The surface that this nanobody covers on its target, an HTH hxlR-type domain-containing protein from Nitrosomonadaceae, is built mostly from helices, with a few loop residues joining in. It mixes oily side chains with acidic, basic and small polar ones, so a binder has both charges to pair and hydrophobic ground to cover. Nothing described here was made or tested in a laboratory: the structures are models, and every binding effect is a prediction.

The target sequence is: MDKQDQIYRSLCPVSCALDILGDKWTLLVLRDIIFMRKRYFREFLVSSEKIASNILSDRLKKLEAADIILRRQDPHNERRIIYAVTEKGLDLIPTILELLRWGAKYEVENSKHDELIRQFDLNPQILIAEIRSSLLIGRI

The starting nanobody is: EVQLVESGGGLVQAGGSLGLSCSASGLIFEEYLFGWYRQAPGKQREFVARIRDNGIIVYADTVKGRFTISRDNAKNTVYLQMNSLKPEDTAVYYCSSSKDFVDMYWGQGTLVTVSS

This is the structural model for those sequences.
């Protein structure tokens, strides 16, 4: 029995990615970790989209099981758990940026992200590298 | 309220140097990234340089090797040292700040004129 029968609806990589990421909450949690620097469970709950706590808990577990995020004790407060993005998760930075660009082009006018999108339009590789490096350094 | 105030603009001959500074207030300085942008007459505002809260620096290709951005957290001040200036560097220079690339704050700008 191969992995196709156990895990995925098909061998299409887009379909496989959606089996992990393909709901309205999972990529927003990643957006919050990567671009809004949210680290604590309570911070994710105050998102503008108003995610319910049981849904948030489930999506964080799913992302951790997929090795997209990890959880650890806060080094400055042992009672708190912090969430951080893995190398696998960092590879989703361009994916989220492309969703932002597409949404801003076709679906909504919102000036909050205009400079991020402009920087992505001007030199995508420099922006991606900067964001990636800033998150890797902060993990120490 | 967040306020960014640029200073140091002026007239300089091509090949010369000029230092700009940006004083920031109304924010926790150490938590913000700061940048410099410029706008020449009739052109769109363009990115020049930025420095993150953790010290990571990014330059536009057009200024790399000639301009140096730095920050002094004790003085809540960001600097742009501009060397080997060219007439095409003539622009109004704006200080900028954001937390995580969202909701940009802008200064009023300082004019830099590079004569040939």
């Amino acid at each position: 029995m191969d992995k196709q029968d156990q895990i995925y609806r098909s061998l299409c990589p887009v379909s496989c990615a959606l089996d992990i990421l393909g709901d309205k909450w999972t990529l927003l949690v990643l957006r919050d970790i990567i671009f809004m620097r949210k680290r604590y469970f309570r911070e994710f709950l105050v998102s503008s989209e108003k995610i319910a706590s049981n849904i948030l808990s489930d999506r964080l577990k799913k992302l951790e099981a997929a090795d997209i995020i990890l959880r650890r004790q806060d080094p400055h407060n042992e009672r708190r758990i912090i969430y951080a993005v893995t190398e696998k998760g960092l590879d989703l930075i361009p994916t989220i940026l492309e969703l932002l660009r597409w949404g801003a082009k076709y679906e909504v006018e919102n000036s909050k992200h205009d400079e991020l999108i402009r920087q992505f339009d001007l030199n995508p590789q420099i922006l991606i590298a900067e964001i990636r490096s800033s998150l890797l350094i902060g993990r120490i | 309220e967040v306020q960014l105030v640029e200073s140091g603009g002026g007239l300089v001959q091509a090949g010369g140097s000029l230092g700009l500074s940006c004083s920031a207030s109304g924010l926790i300085f150490e938590e913000y990234l700061f940048g410099w942008y410029r706008q020449a007459p009739g052109k769109q505002r363009e990115f020049v340089a930025r420095i993150r809260d953790n010290g990571i620096i990014v330059y536009a290709d057009t200024v790399k090797g000639r301009f140096t951005i730095s920050r002094d957290n004790a003085k809540n001040t960001v600097y742009l040292q501009m060397n080997s200036l060219k007439p095409e560097d003539t622009a109004v220079y704006y200080c900028s700040s954001s937390k995580d690339f969202v909701d940009m704050y802008w200064g009023q700008g300082t004019l830099v004129t590079v004569s040939s």

Both chains are numbered sequentially as shown. In the starting model, three stretches of the binder met the target. From the second binding loop (CDR2), Arg50 and Arg52 formed salt bridges with the target's Glu130, although Arg52 also lay close to the target's Arg37, a like charge. Ile56 and Val58 packed nearby. From the third loop (CDR3), Asp100 lay against the target's Phe35 and Met36, Phe101 against Leu116 and Leu127, and Asp103 paired backbone to backbone with Lys112. Framework residues Tyr37 and Phe47 added contacts to Glu115 and Gln119. This nanobody was the first reference; a design replaced the reference only when its predicted binding was stronger.

The first design carried the substitution L33F, in the first binding loop (CDR1), and its predicted affinity decreased. Leu33 had made no steady contact with the target, and the model could not place Phe33 with confidence. The contacts therefore do not explain the loss, though the bulkier ring may have fitted poorly. The reference stayed the same.

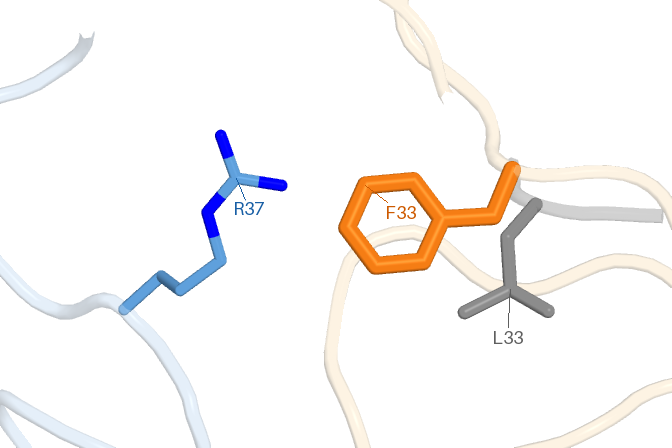
Close-up of L33F, with the old side chain in gray, the new one in orange and the target's Arg37 in blue. These views use one predicted model apiece and draw its polar contacts as dashes; the text goes by what most predictions agree on, which may be fewer bonds.

The next design combined R50H + D100Y, and predicted binding was weaker. Arg50 had held Glu130 by a salt bridge and Gln119 by a hydrogen bond, while Asp100 had packed on Phe35 and Met36. Neither replacement settled into a reliable position. Histidine is a weaker partner for an acid than arginine, which may have contributed, but the pair cannot be separated. The reference was kept.

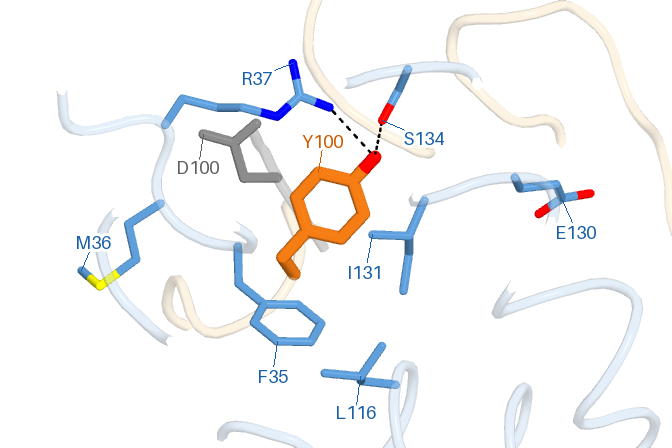
Close-up of D100Y, with the target's Phe35, Met36 and Arg37 among the residues drawn.

D103F came next, and the predicted effect was strongly negative. Asp103 sat against the target's Lys112 in CDR3, its backbone hydrogen-bonded to the lysine's backbone. Phe103 had no dependable placement. A likely reason is that phenylalanine gave up a negative charge beside a positive one. The reference did not change.

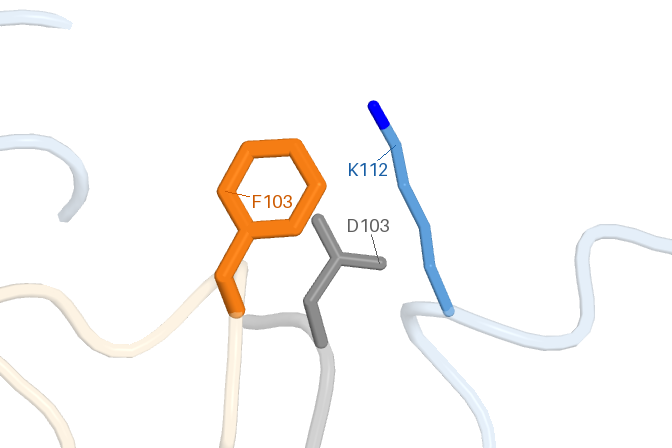
Close-up of D103F beside the target's Lys112.

The following design paired R52L + F101W, and its predicted affinity increased by a large margin, making it the new reference. Leu52 gave up the salt bridge with Glu130, but also the like charge near Arg37, and touched the target only lightly. Trp101 reached much more than Phe101 had: it packed on Phe35, Arg37, Leu127, Glu130, Ile131 and Ser134, hydrogen-bonded to Ser134, and paired backbone to backbone with Phe35. The whole pose shifted, Asn54 gained a hydrogen bond to the backbone of Ser133, and Ile56 lost most of its packing. Tryptophan's larger aromatic surface, with a polar group, probably suited this mixed patch, but the two substitutions were not tested apart.

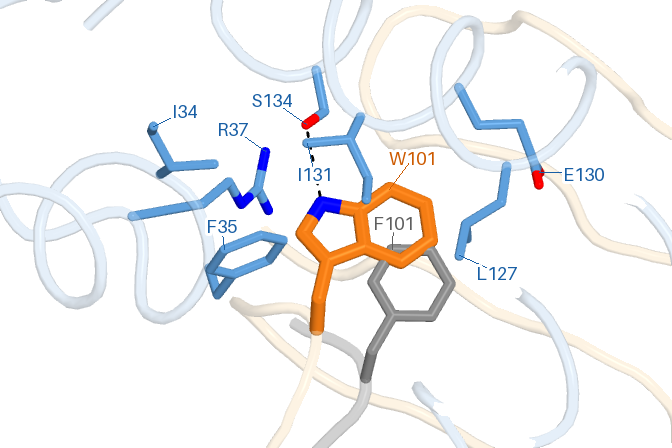
Close-up of F101W, with the target's Phe35, Leu127, Glu130 and Ser134 among the residues drawn.

On this new reference, L33I + D53Y was expected to be a much weaker binder. Asp53, in CDR2, had formed salt bridges with the target's Arg37 and Arg139. Tyr53 replaced them with packing and hydrogen bonds to Arg37 and Ser134, while Ile33 made no steady contact. Trp101 also lost both of its hydrogen bonds. Losing an acid between two basic residues may have been costly, though the pair leaves the blame shared. The reference remained in place.

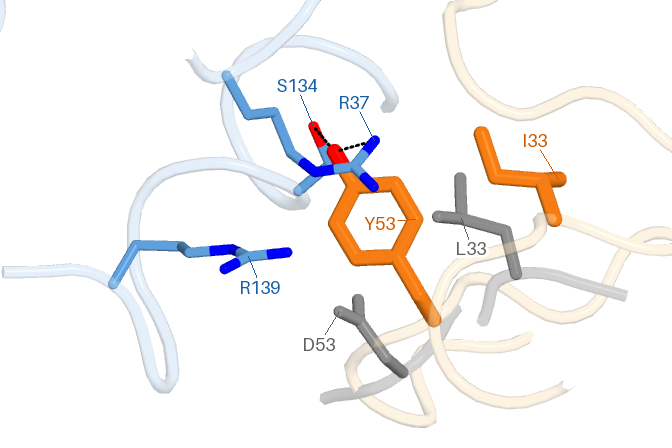
Close-up of D53Y + L33I, with the target's Arg37, Ser134 and Arg139.

R50I + N54Y was then modelled, and it was far less likely to bind, by the model. The reference had Arg50 in a salt bridge with Glu130 and Asn54 hydrogen-bonded to the backbone of Ser133. Neither new side chain could be positioned with confidence. Isoleucine cannot pair with an acid, which may be part of the reason; the share due to Tyr54 is unknown. The design was set aside.

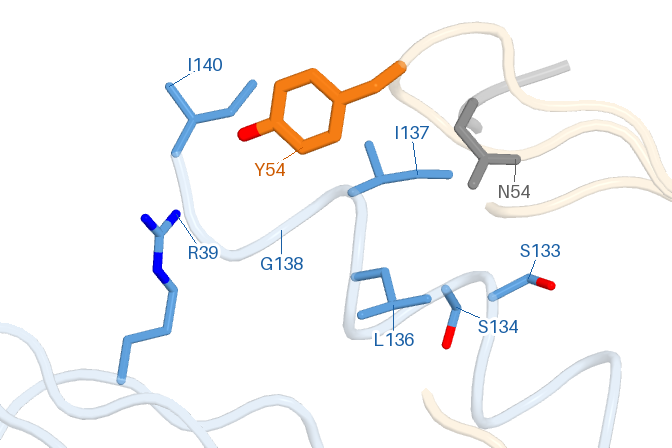
Close-up of N54Y, with the target's Ser133, Leu136 and Arg139 among the residues drawn.

S98D, near the start of CDR3, gave weaker predicted binding. Neither Ser98 nor Asp98 touched the target steadily, so any effect was indirect. The pose shifted: Arg50 lost its salt bridge with Glu130 and Asn54 its hydrogen bond to Ser133, while Arg45 gained one to Gln119. Those losses are consistent with the result, but why the added charge would cause them is unclear. The reference was retained.

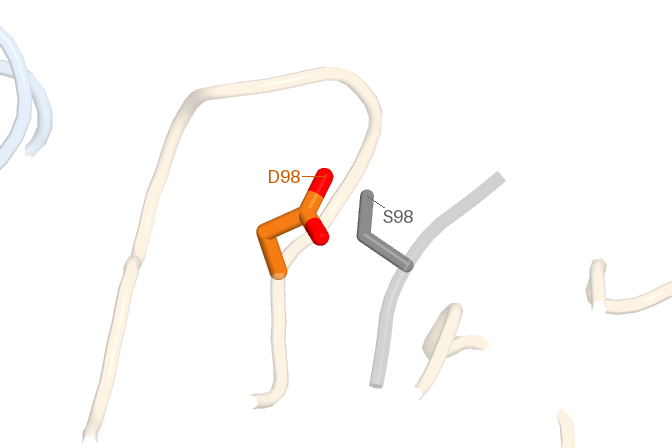
Close-up of S98D, where no target residue is close enough to be drawn.

D53T, a single substitution, had a strongly negative predicted effect. It removed the salt bridges from Asp53 to Arg37 and Arg139, and Thr53 was not placed reliably. Threonine is polar but uncharged, so the result suggests that the negative charge itself matters here, in line with the earlier loss when tyrosine was part of a pair. The reference held.

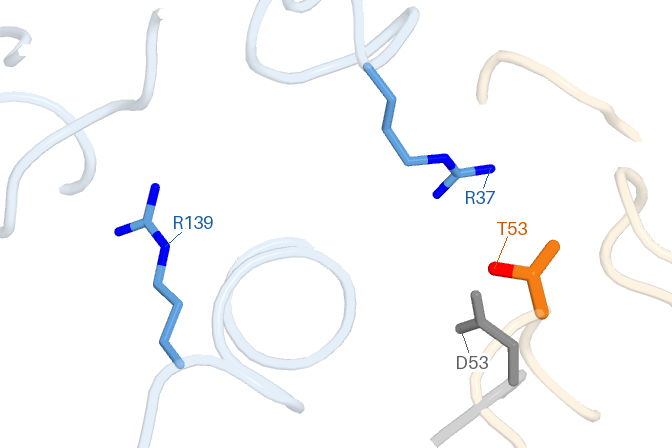
Close-up of D53T, with the target's Arg37 and Arg139.

In D100L, an acidic residue of CDR3 became an oily one, and predicted affinity fell sharply. Asp100 had packed on the target's Met36, where leucine might seem a natural partner, yet Leu100 found no trustworthy position. The contacts do not show why aspartate was preferred. The reference was unchanged.

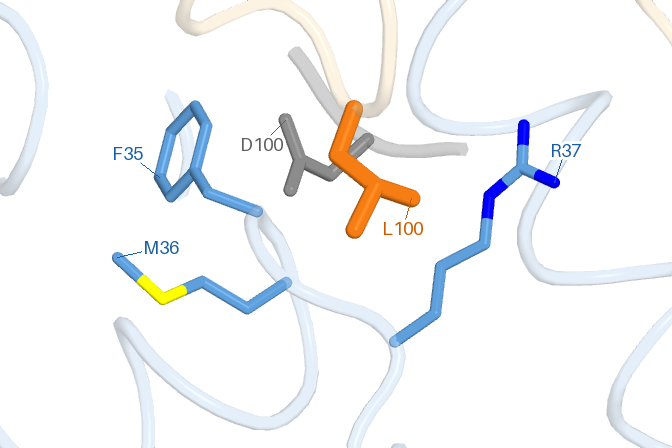
Close-up of D100L, with the target's Phe35, Met36 and Arg37.

W101L produced a design expected to bind much more weakly. Trp101 had been the broadest contact in the interface, touching six target residues and hydrogen-bonding to Ser134. Leu101 had no confident placement. Leucine is oily but smaller, and has neither an aromatic ring nor a polar group, which probably explains the loss. The reference kept its tryptophan.

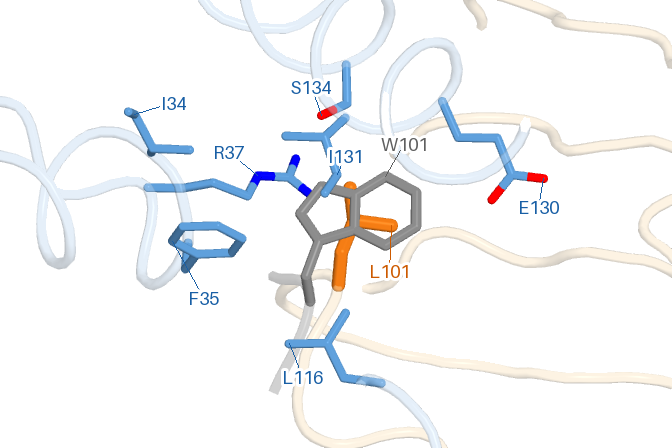
Close-up of W101L, with the target's Phe35, Glu130, Ile131 and Ser134 among the residues drawn.

With N54K, predicted binding became weaker. Asn54 had hydrogen-bonded to the backbone of Ser133; Lys54 packed on Leu136 instead. Trading a polar contact for one between a charged residue and an oily one was probably a poor exchange. The reference carried on.

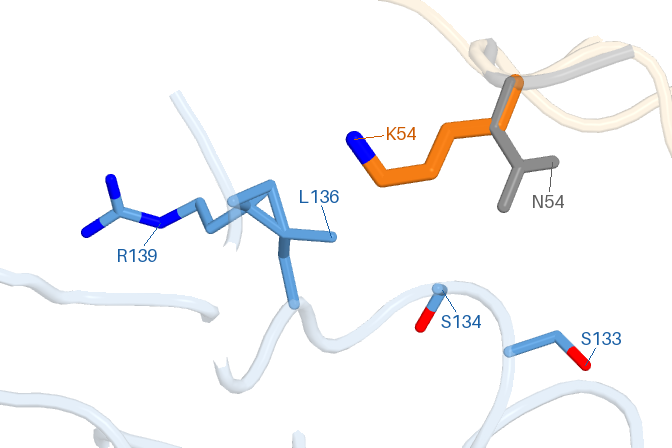
Close-up of N54K, with the target's Ser133, Ser134, Leu136 and Arg139.

N54L + I56V was modelled next, and predicted affinity decreased. Leu54 only grazed Ser133, Leu136 and Ile137, and the hydrogen bond to Ser133 was gone. Val56 touched Ser133 as lightly as Ile56 had. Leucine's inability to hydrogen-bond through its side chain may account for some of the loss, but the two substitutions were not separated. The reference stood.

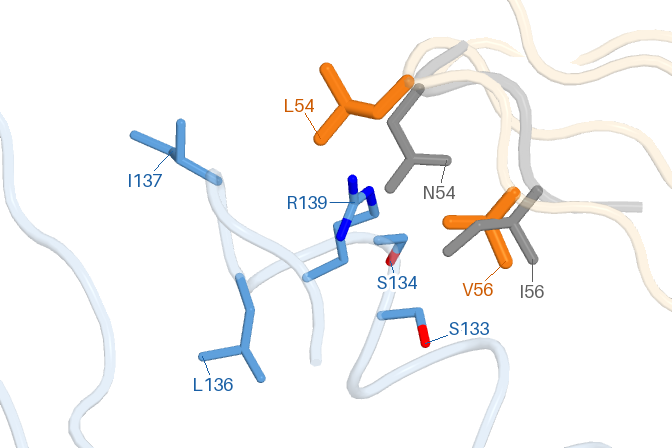
Close-up of N54L + I56V, with the target's Ser133, Leu136 and Ile137 among the residues drawn.

R50K kept the positive charge, and the design was still less likely to bind, by the model. Lys50 preserved the salt bridge and packing with Glu130, and even added a hydrogen bond to Gln119. On contacts alone it looked at least equal to Arg50, so they do not explain the result. Arginine remained in the reference.

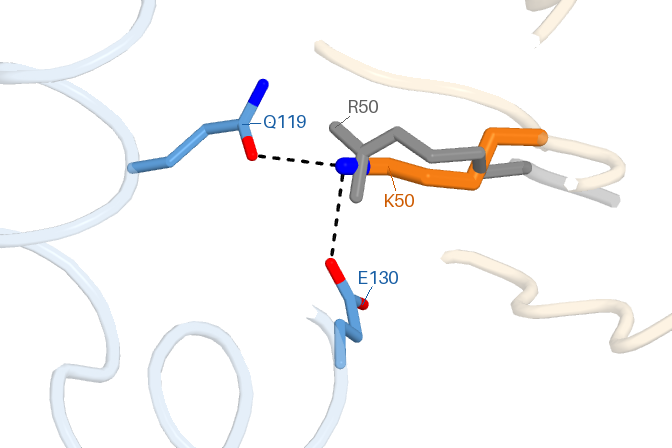
Close-up of R50K, with the target's Gln119 and Glu130.

R50T took the charge away, and the predicted effect was negative. Thr50 hydrogen-bonded to Glu130 but could not form a salt bridge, and Phe47 picked up packing on Ile126 and Glu130. Loss of charge may have contributed, although lysine had shown that charge alone was not enough. The reference was not replaced.

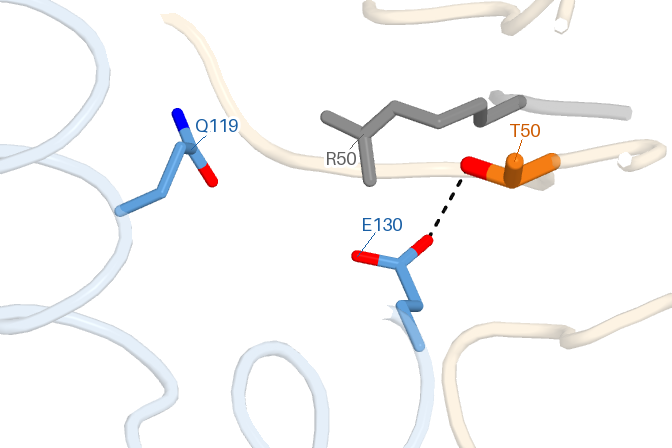
Close-up of R50T, with the target's Gln119 and Glu130.

I56Y, in CDR2, increased predicted affinity and became the new reference. Ile56 had only brushed Ser133, whereas Tyr56 packed on both Glu130 and Ser133, and neighboring Asn54 gained a hydrogen bond to Ser133. The larger aromatic side chain probably covered more of this partly polar surface.

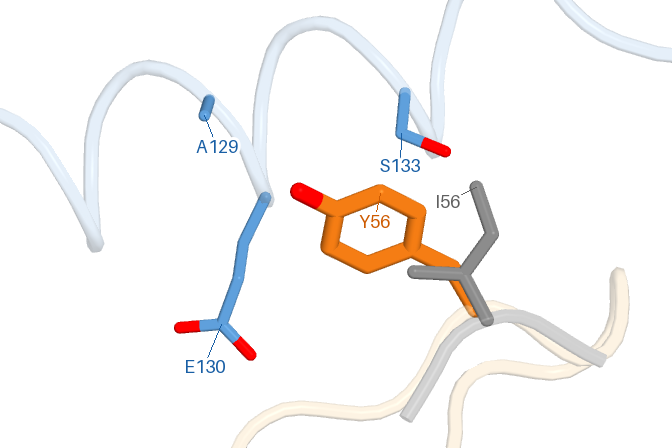
Close-up of I56Y, with the target's Ala129, Glu130 and Ser133.

R50N + D100F followed, and predicted binding was much weaker. Asn50 hydrogen-bonded to Glu130 without a salt bridge. Phe100 packed more widely than Asp100, on Phe35, Met36 and Arg37, yet Trp101 lost its backbone pairing with Phe35 and Asn54 its hydrogen bond to Ser133. The extra packing evidently did not make up for the losses, whose source the pair leaves open. The reference stayed as it was.

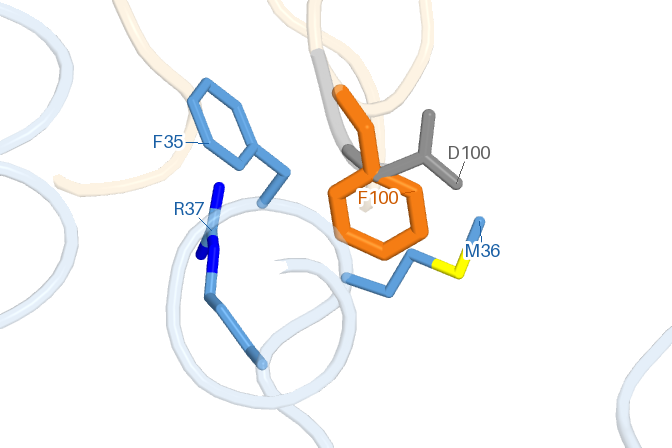
Close-up of D100F, with the target's Phe35, Met36 and Arg37.

V58S, at the end of CDR2, gave stronger predicted binding and was carried forward as the reference. Val58 had packed on Ile126 and Glu130. Ser58 gave up the contact with Ile126 but hydrogen-bonded to Glu130, and Leu52 gained packing on the same glutamate. A small polar side chain probably suits an acid better than an oily one does.

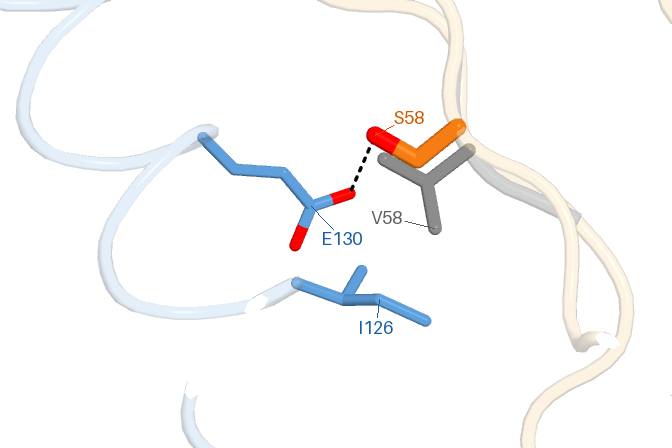
Close-up of V58S, with the target's Ile126 and Glu130.

S58E tested an acid at that same position, and the design was expected to be a far weaker binder. Glu58 still packed on Ile126 and Glu130, but set a negative charge close to Glu130's own. Arg50 and Leu52 lost their packing on that residue. Repulsion between like charges is the likely reason, and Ser58 was kept.

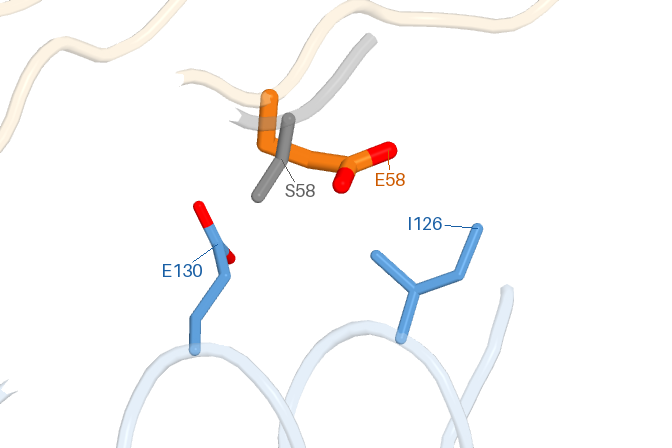
Close-up of S58E, with the target's Ile126 and Glu130.

The best design overall was therefore the V58S design, which differs from the starting nanobody by R52L + I56Y + V58S + F101W and has a far higher predicted affinity.

The final sequence is: EVQLVESGGGLVQAGGSLGLSCSASGLIFEEYLFGWYRQAPGKQREFVARILDNGYISYADTVKGRFTISRDNAKNTVYLQMNSLKPEDTAVYYCSSSKDWVDMYWGQGTLVTVSS

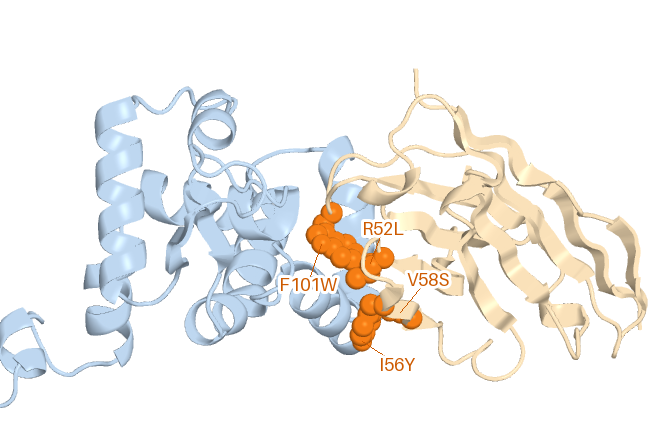
The whole final complex, with the target in pale blue, the binder in pale orange and the side chains that differ from the start as orange spheres.

For this target, the predictions favor a binder built around a large aromatic residue at position 101. Tryptophan there spans Phe35, Leu127, Glu130, Ile131 and Ser134, and leucine was a poor substitute. It arrived together with Leu52, so the benefit of Leu52 itself is unproven.

Around that center, charge matters. Asp53 faces the target's Arg37 and Asp103 its Lys112; the predictions favor keeping both acidic. Arg50 faces Glu130, and all five replacements tried, alone or in pairs, were predicted to be worse, including lysine. Asp100 also appears best left alone, though its contacts do not say why: leucine failed by itself, and tyrosine and phenylalanine failed in pairs.

Near Ser133, position 54 favors asparagine, which can hydrogen-bond there; lysine did worse alone, as did leucine and tyrosine in pairs. Position 56 favors tyrosine over isoleucine. Position 58 favors a small polar residue such as serine, which can hydrogen-bond to Glu130. Leu33 and Ser98 gave no reason to change them.

The main things to avoid are an acid beside Glu130, the loss of an acid facing the target's basic residues, and the assumption that more oily contact always helps. Packing gained at one position can come with hydrogen bonds lost at another.